Side-chain swaps in a minibinder against a lipocalin-like protein

The binder covered a broad, largely hydrophobic surface of a lipocalin-like domain-containing protein from Christiangramia, formed by β-strands and their connecting loops. It was a 68-residue minibinder that met this surface with two helices and the loop between them. All structures and effects on binding described here were computed, and none was measured.

Target sequence: MKTIKILVLAFVIISTYSCSDDGDSVTLSEEEKMLVSAWKLESFQYTGTTTGNFEGIDLSSSYEGIGQDVDAVLTFKDNRTFNFEGSYDVLLSVTGFDGMLIPVENASSSGDWYIEGGYLYTSDAFGQVDNQMVQNPEDSRMRIQENTENRLVLVIDQESEISENGVDYVVKLSGQYILTK

Starting binder sequence: DDEEELEALERFAKIMKKEFEKFQEELEKANSDNQGSLSISYFSYRISFLILGIAALDRLDRRRRRRR

A model of the two together, with the target as the first chain:
């Protein structure tokens, strides 16, 4: 009983001291403060090239995805959370095939965000594997090309090496998102 | 050797058909109600992997036509 009472008291003192010294709110940089808003997604596009090897067989393909009928909002909050909600179509063009339209009608996503070194880092399912340590935050970052009062341009330009399902493959991905508020 | 390559290509195509089915399920969930989630970045990486399956299926079709 006495030991438990001492531990509880120490916990209260530590919590009070931390609140007094550090404050209770998230501290945002000026660049992060400019990001805090609801942003309308105006357009997106991306191109990708994937090369892989499976049991000595080399395979390669390329594609382009262009957003159409985009009606979506990306919101960054001052508590370092974000949410994305809306709909869009993807016009997907794979080399050697007719384009196809893939509708996404009730898209939603949420997670955490921060800005470091001119990059926006977000927590999402991209590049993550269940019950595995995520070691490379670069797999979930976008370069901030523009972040003004009413315009945000985010750029992906990545090369990733992935091993999955007995396939070793390299993805080169380039993309751009244009948003307004 | 040609026969070994064909067999390996067929094994890869089976893997990729399963991955296409998973992706189709993800799309149906995202489109049916607000229960699913699919970020644009996740979508683009899924497509980046899946196009290898398209390439494999196309090569299989070409190899099978040449047998004639």
């Amino acid at each position: 009983m006495k030991t438990i009472k001492i531990l509880v008291l120490a916990f209260v003192i530590i919590s009070t001291y931390s609140c007094s010294d550090d404050g209770d709110s998230v501290t945002l940089s000026e660049e992060e403060k400019m990001l805090v808003s609801a942003w309308k997604l105006e357009s997106f596009q991306y191109t990708g090239t994937t090369t892989g090897n499976f049991e000595g067989i080399d395979l390669s393909s390329s594609y382009e995805g262009i957003g159409q009928d985009v009606d979506a909002v990306l919101t960054f909050k001052d508590n370092r959370t974000f949410n994305f909600e809306g709909s869009y179509d993807v016009l997907l063009s794979v080399t050697g095939f007719d384009g196809m339209l893939i509708p996404v009608e009730n898209a939603s996503s949420s997670g955490d965000w921060y800005i470091e070194g001119g990059y926006l880092y977000t927590s999402d399912a991209f590049g993550q594997v269940d019950n595995q340590m995520v070691q490379n935050p670069e797999d979930s970052r976008m370069r901030i090309q523009e972040n003004t009062e009413n315009r945000l341009v985010l750029v992906i330009d990545q090369e990733s090496e992935i091993s999955e399902n007995g396939v070793d493959y390299v993805v080169k991905l380039s993309g751009q998102y244009i948003l307004t508020k | 050797d040609d026969e070994e390559e064909l067999e390996a290509l067929e094994r890869f195509a089976k893997i990729m058909k399963k991955e296409f089915e998973k992706f189709q399920e993800e799309l149906e969930k995202a489109n049916s109600d607000n229960q699913g989630s699919l970020s644009i970045s996740y979508f683009s990486y899924r497509i980046s992997f899946l196009i290898l399956g398209i390439a494999a299926l196309d090569r299989l079709d070409r190899r099978r036509r040449r047998r004639r």

Each candidate was built on the best design so far, the current lead, and compared with it. Swaps were always in the binder, and the target's residues are identified as such.

1. R59L, in the second helix, was predicted to leave binding about the same. The arginine had hydrogen-bonded to the backbone of target D58, whereas leucine only brushed target I57 and L59. That bond apparently counted for little, and the starting design remained the lead.

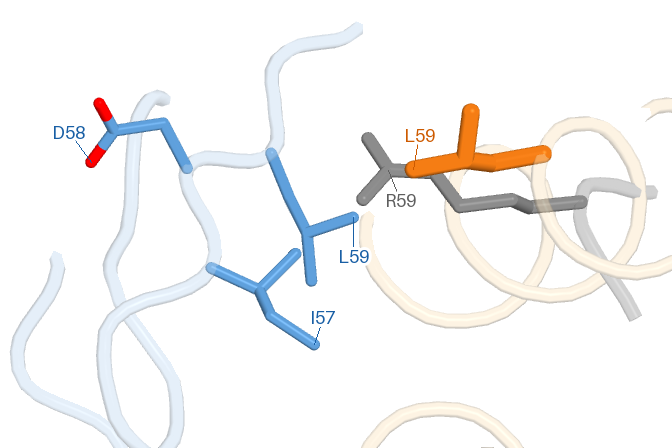
R59L beside target I57, D58 and L59, with the old side chain in gray, the new one in orange and target residues in blue. Dashes in these pictures mark polar contacts in a single prediction; the text counts only contacts that most of the models share.

2. The loop swap S39A was expected to reduce affinity. Serine had lain lightly against target Y88 and S109. Alanine rested on target F126, but the hydrogen bond from binder S37 to the backbone of target S108 disappeared, as did contacts farther away. Removing the hydroxyl may have unsettled the loop, so serine stayed.

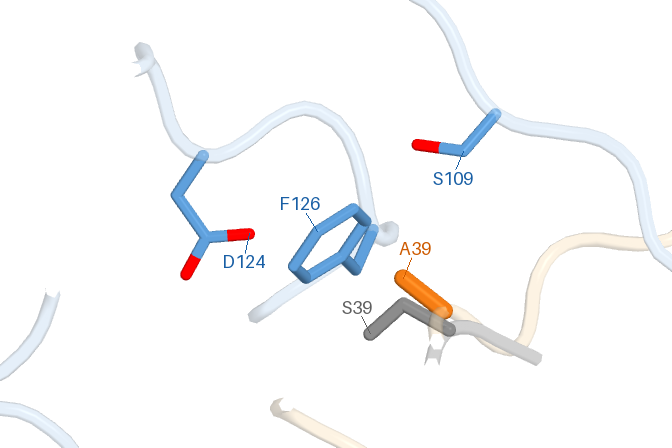
S39A near target S109, D124 and F126.

3. Pairing R11M with R59D gave a predicted loss. In the first helix, methionine preserved the contact with target F54 but could not replace arginine's salt bridge to target E55. Aspartate gave up the bond to target D58 and put a negative charge near that acidic residue. Either swap could have been responsible, and neither was kept.

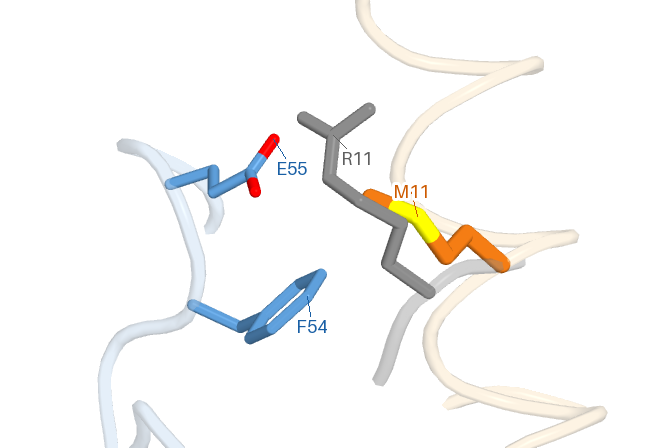
R11M with target F54 and E55.

4. L27V and N31D, late in the first helix, were together predicted to weaken binding. The shorter valine no longer reached target I102. Asparagine had hydrogen-bonded to the backbone of target P103, E105 and N106, while aspartate held no lasting contact. A likely factor was that aspartate's side chain cannot donate hydrogen bonds to backbone carbonyls. The pair was dropped.

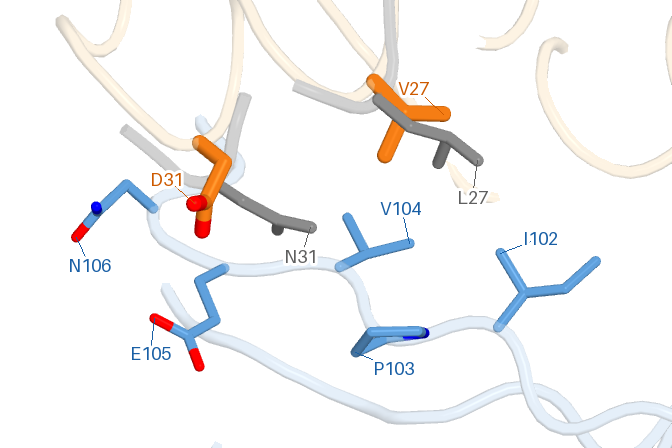
N31D and L27V along the target stretch from I102 to N106.

5. Combining F12Q and I51K was expected to reduce affinity sharply. Phenylalanine had nestled among target F54, L59 and V167, and isoleucine had lain across target T50, S61, S62 and Y63. The candidate could not be placed reliably on the target, so its new contacts were unknown. Putting polar groups into these packed sites was plausibly costly, and the lead was unchanged.

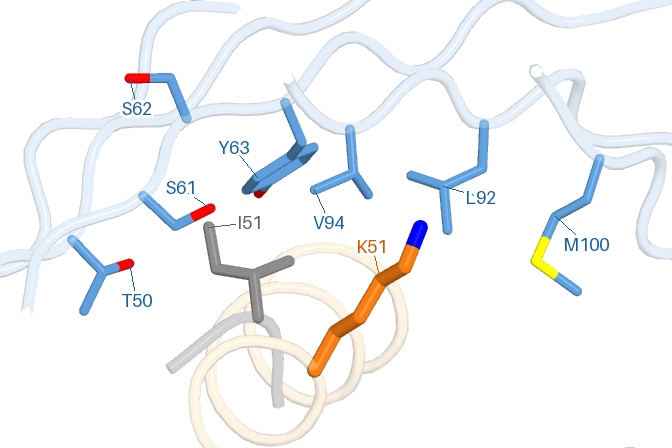
I51K, with the variant laid onto the earlier design's pose, near target T50, S61, Y63 and V94.

6. A8V with A55P brought a predicted gain. Alanine at position 8 had contacted only target I57, and the branched valine also reached target F54 and E55. In the second helix, proline settled against target S61, which alanine had merely grazed. Binder Y45 also gained a hydrogen bond to target E164, and binder E19 no longer sat close to that like charge. Fuller packing may have helped, though neither swap was tested alone. This candidate became the current lead.

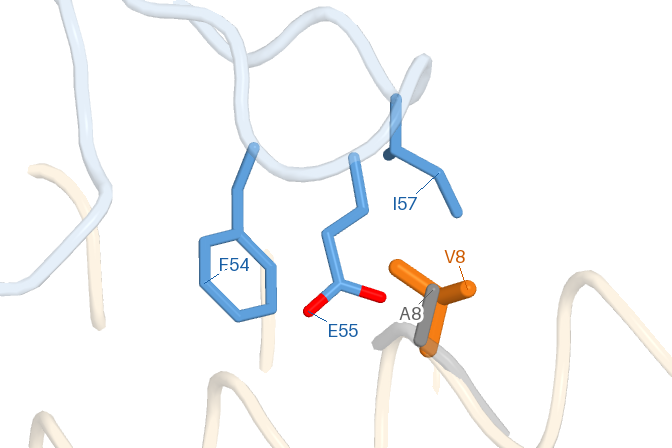
A8V beside target F54, E55 and I57.

7. Expected affinity hardly moved with E5K and E19V. Lysine leaned on target I57 as glutamate had, and valine, like the glutamate it replaced, only skimmed target N165. A salt bridge appeared between binder R46 and target E164 without any net benefit. These first-helix positions seemed tolerant of changes in charge, and the swaps were not carried forward.

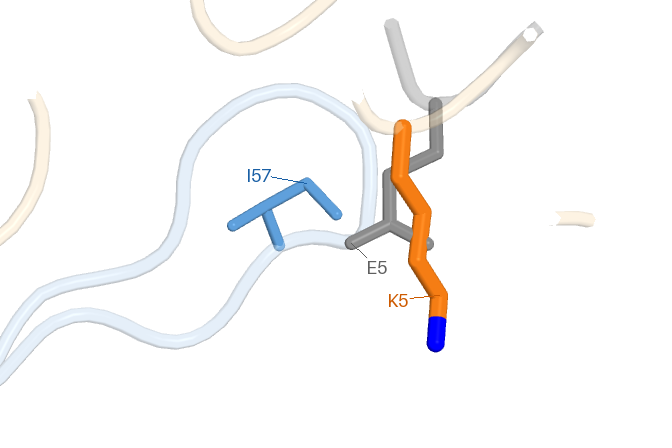
E5K next to target I57.

8. For S32N, the prediction was essentially unchanged binding. The backbone of this loop residue had hydrogen-bonded to target N106, but asparagine made no persistent contact. Neighboring bonds from binder A30 to target N106 and from binder N31 to target P103 also went. The contacts did not explain why this cost so little, and the lead stood.

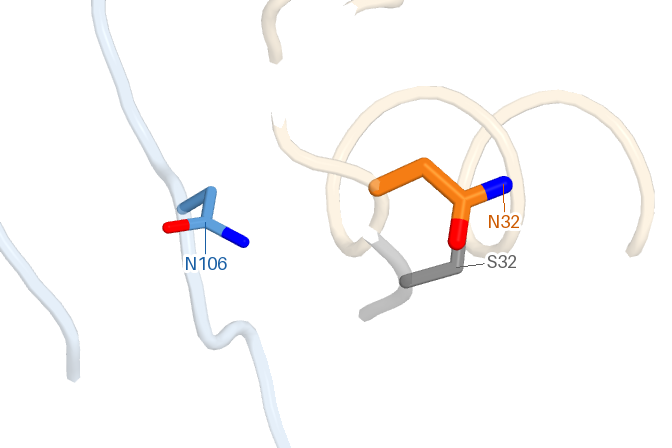
S32N near target N106.

9. A large predicted loss followed G36S and L52N. The loop glycine had only just reached target N106, while leucine in the second helix had fitted against target T50, L59 and S60. No dependable bound arrangement emerged for this candidate. Asparagine may have been too polar for leucine's site, or serine may have restricted a loop shape that glycine allowed. Both were discarded.

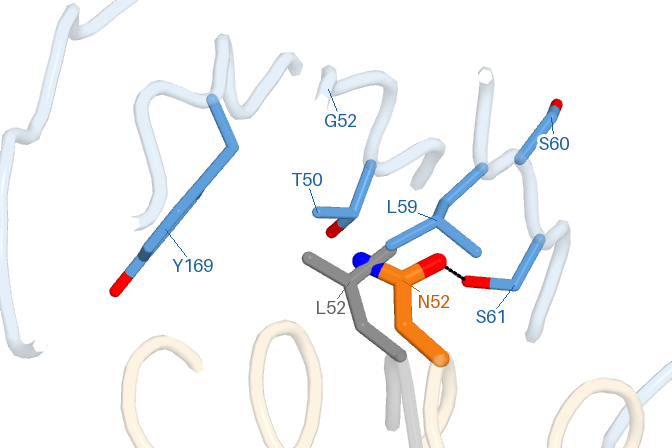
L52N among target T50, L59, S60 and Y169.

10. S41G and F49L, both in the second helix, were predicted to strengthen binding. Glycine gave up serine's hydrogen bond to the backbone of target A125 and only lightly met that residue and target F126. Leucine kept phenylalanine's contact with target Y169 and exchanged target V167 for I162. In the loop, binder S37 and L38 gained hydrogen bonds to target S108 and N106, respectively. The smaller residues may have let the binder seat better, although their separate effects were unknown. The candidate took over as the current lead.

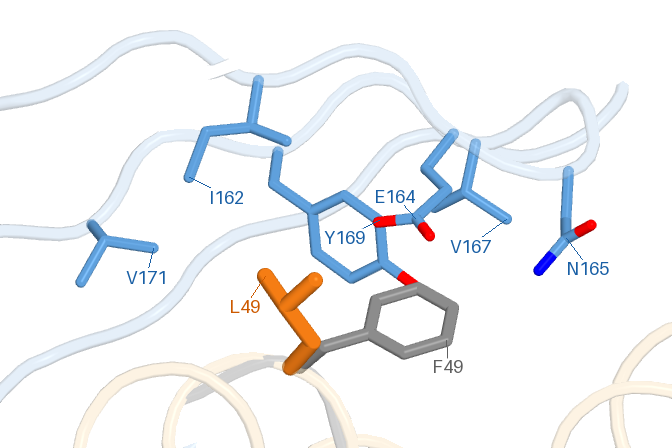
F49L near target I162, V167 and Y169.

11. The candidate carrying S39H and D58V was predicted to weaken binding substantially. Histidine pressed against target A125, where serine had made only glancing contacts in the area. Valine met target F97 just as aspartate had. The loop bonds to target S108 and N106 gained in the previous candidate vanished, and binder I40 lost touch with target F84. This suggested that the bulky ring displaced the loop, though D58V could not be cleared. The lead was retained.

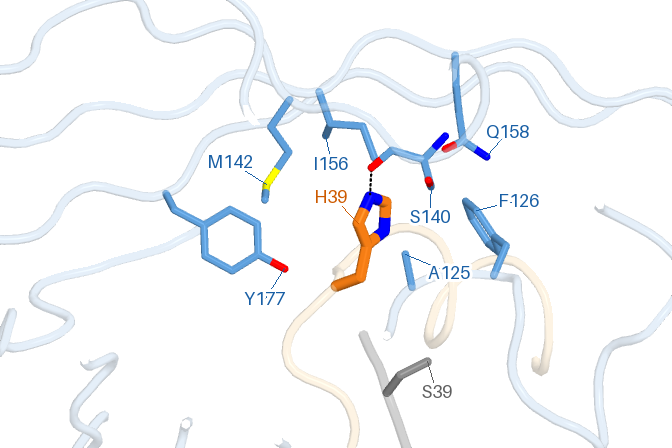
S39H, with the old binder laid onto the new pose, near target A125, F126 and Q158.

12. With F12R and L38M, expected affinity fell steeply. Phenylalanine had filled the hydrophobic patch at target F54, L59 and V167, and the backbone of L38 had bonded to target N106. The variant's position on the target was too uncertain to show new contacts. As in candidate 5, a polar replacement for F12 was a likely cause, but again a second swap accompanied it. Neither swap was adopted.

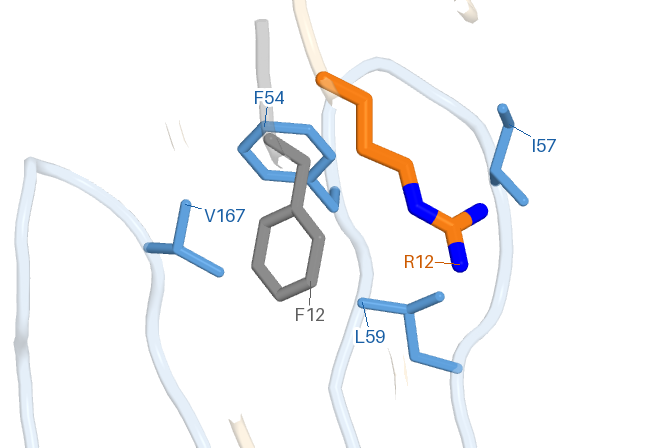
F12R among target F54, I57, L59 and V167.

13. S44I, in the second helix, was expected to enhance affinity. In the lead, serine had scarcely reached target Y46. Isoleucine made firm contact with both target Y46 and L173, while binder S37 drew against target N106 and A107. A larger nonpolar side chain probably filled hydrophobic space that serine had left empty. This single swap produced the new current lead.

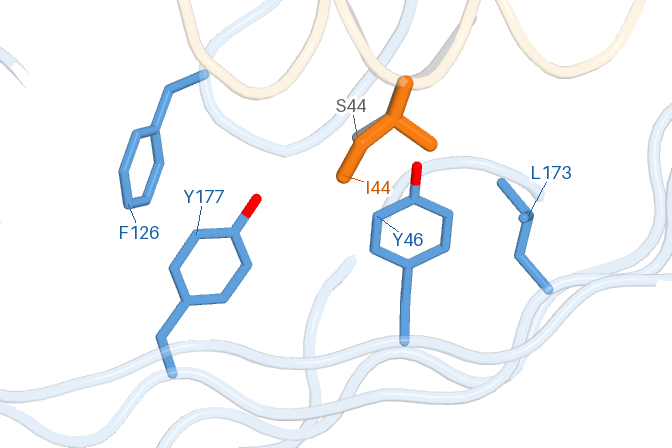
S44I with target Y46, F126, L173 and Y177.

14. P55F resulted in a large predicted loss. Proline had rested on target S61 alone, and phenylalanine spread over target S60, S61, V94 and F97. Elsewhere, however, binder Y45 parted from target V129, binder L49 from target I162, and binder S37 from target A107. The ring may have shifted the helix, buying local contact at the expense of the wider fit. Proline was kept.

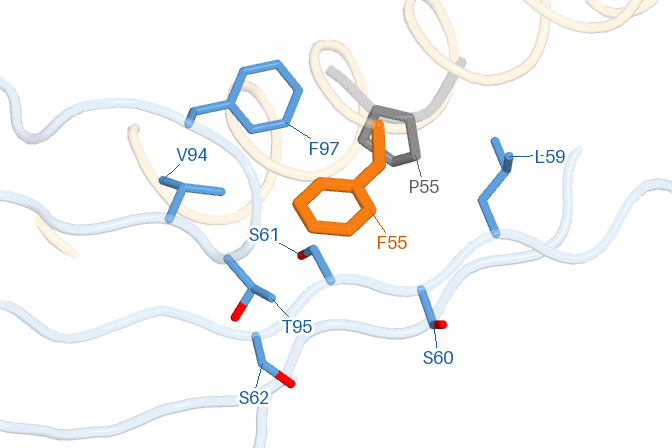
P55F near target S60, S61, V94 and F97.

15. N34Q made no appreciable difference to predicted binding. The loop asparagine had been at the very edge of target N106, and the longer glutamine found no stable partner. This position seemed to contribute little, and the lead did not change.

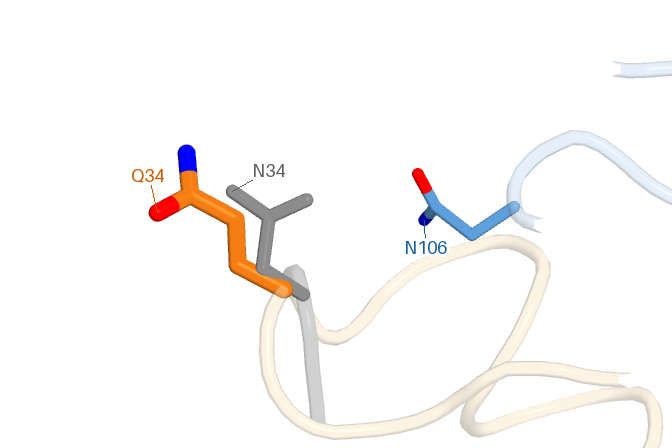
N34Q beside target N106.

The best design overall was candidate 13, which carried A8V, S41G, S44I, F49L and A55P. It was predicted to bind much more strongly than the starting design, and its interface was modelled with confidence.

Final binder sequence: DDEEELEVLERFAKIMKKEFEKFQEELEKANSDNQGSLSIGYFIYRISLLILGIPALDRLDRRRRRRR

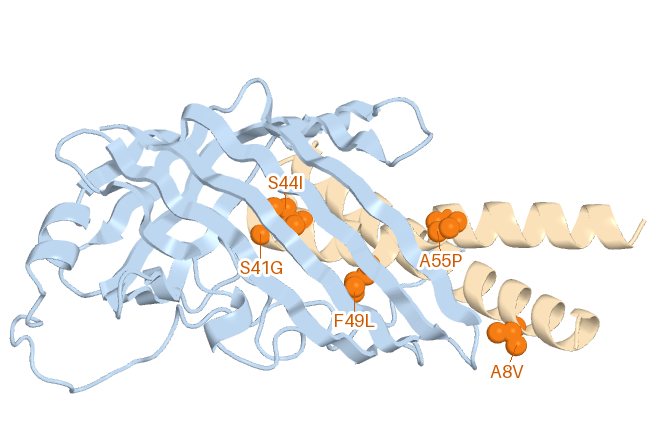
The whole final complex, with the target in pale blue, the binder in pale orange and side chains that differ from the start as orange spheres.

Against this target, the predictions favored a second helix with well-fitted hydrophobic side chains facing the strands. Binder I40 lay against target F44, F84, Y88 and Y177, binder F43 against target V90, I102 and V104, and binder I51 and L52 against the region from target T50 to Y63. The clearest single gain came from isoleucine at binder position 44, against target Y46 and L173. Leucine at 49 and glycine at 41 were favored as a pair, as were valine at 8 and a compact proline at 55.

In the first helix, the favored design kept binder V8 and F12 on the hydrophobic patch around target F54, with binder R11 pairing with target E55 and binder L27 reaching target I102. Polar contacts ran along target P103 to S108, supplied by binder N31 and the loop, where a small serine suited position 39.

The predictions argued against a bulky ring at binder position 55 and against alanine at 39. With less certainty, because the swaps came in pairs, they also disfavored histidine at 39, aspartate at 31, and polar or charged residues at 12, 51 and 52. Added contact was favored when it filled available space and left the rest of the interface seated.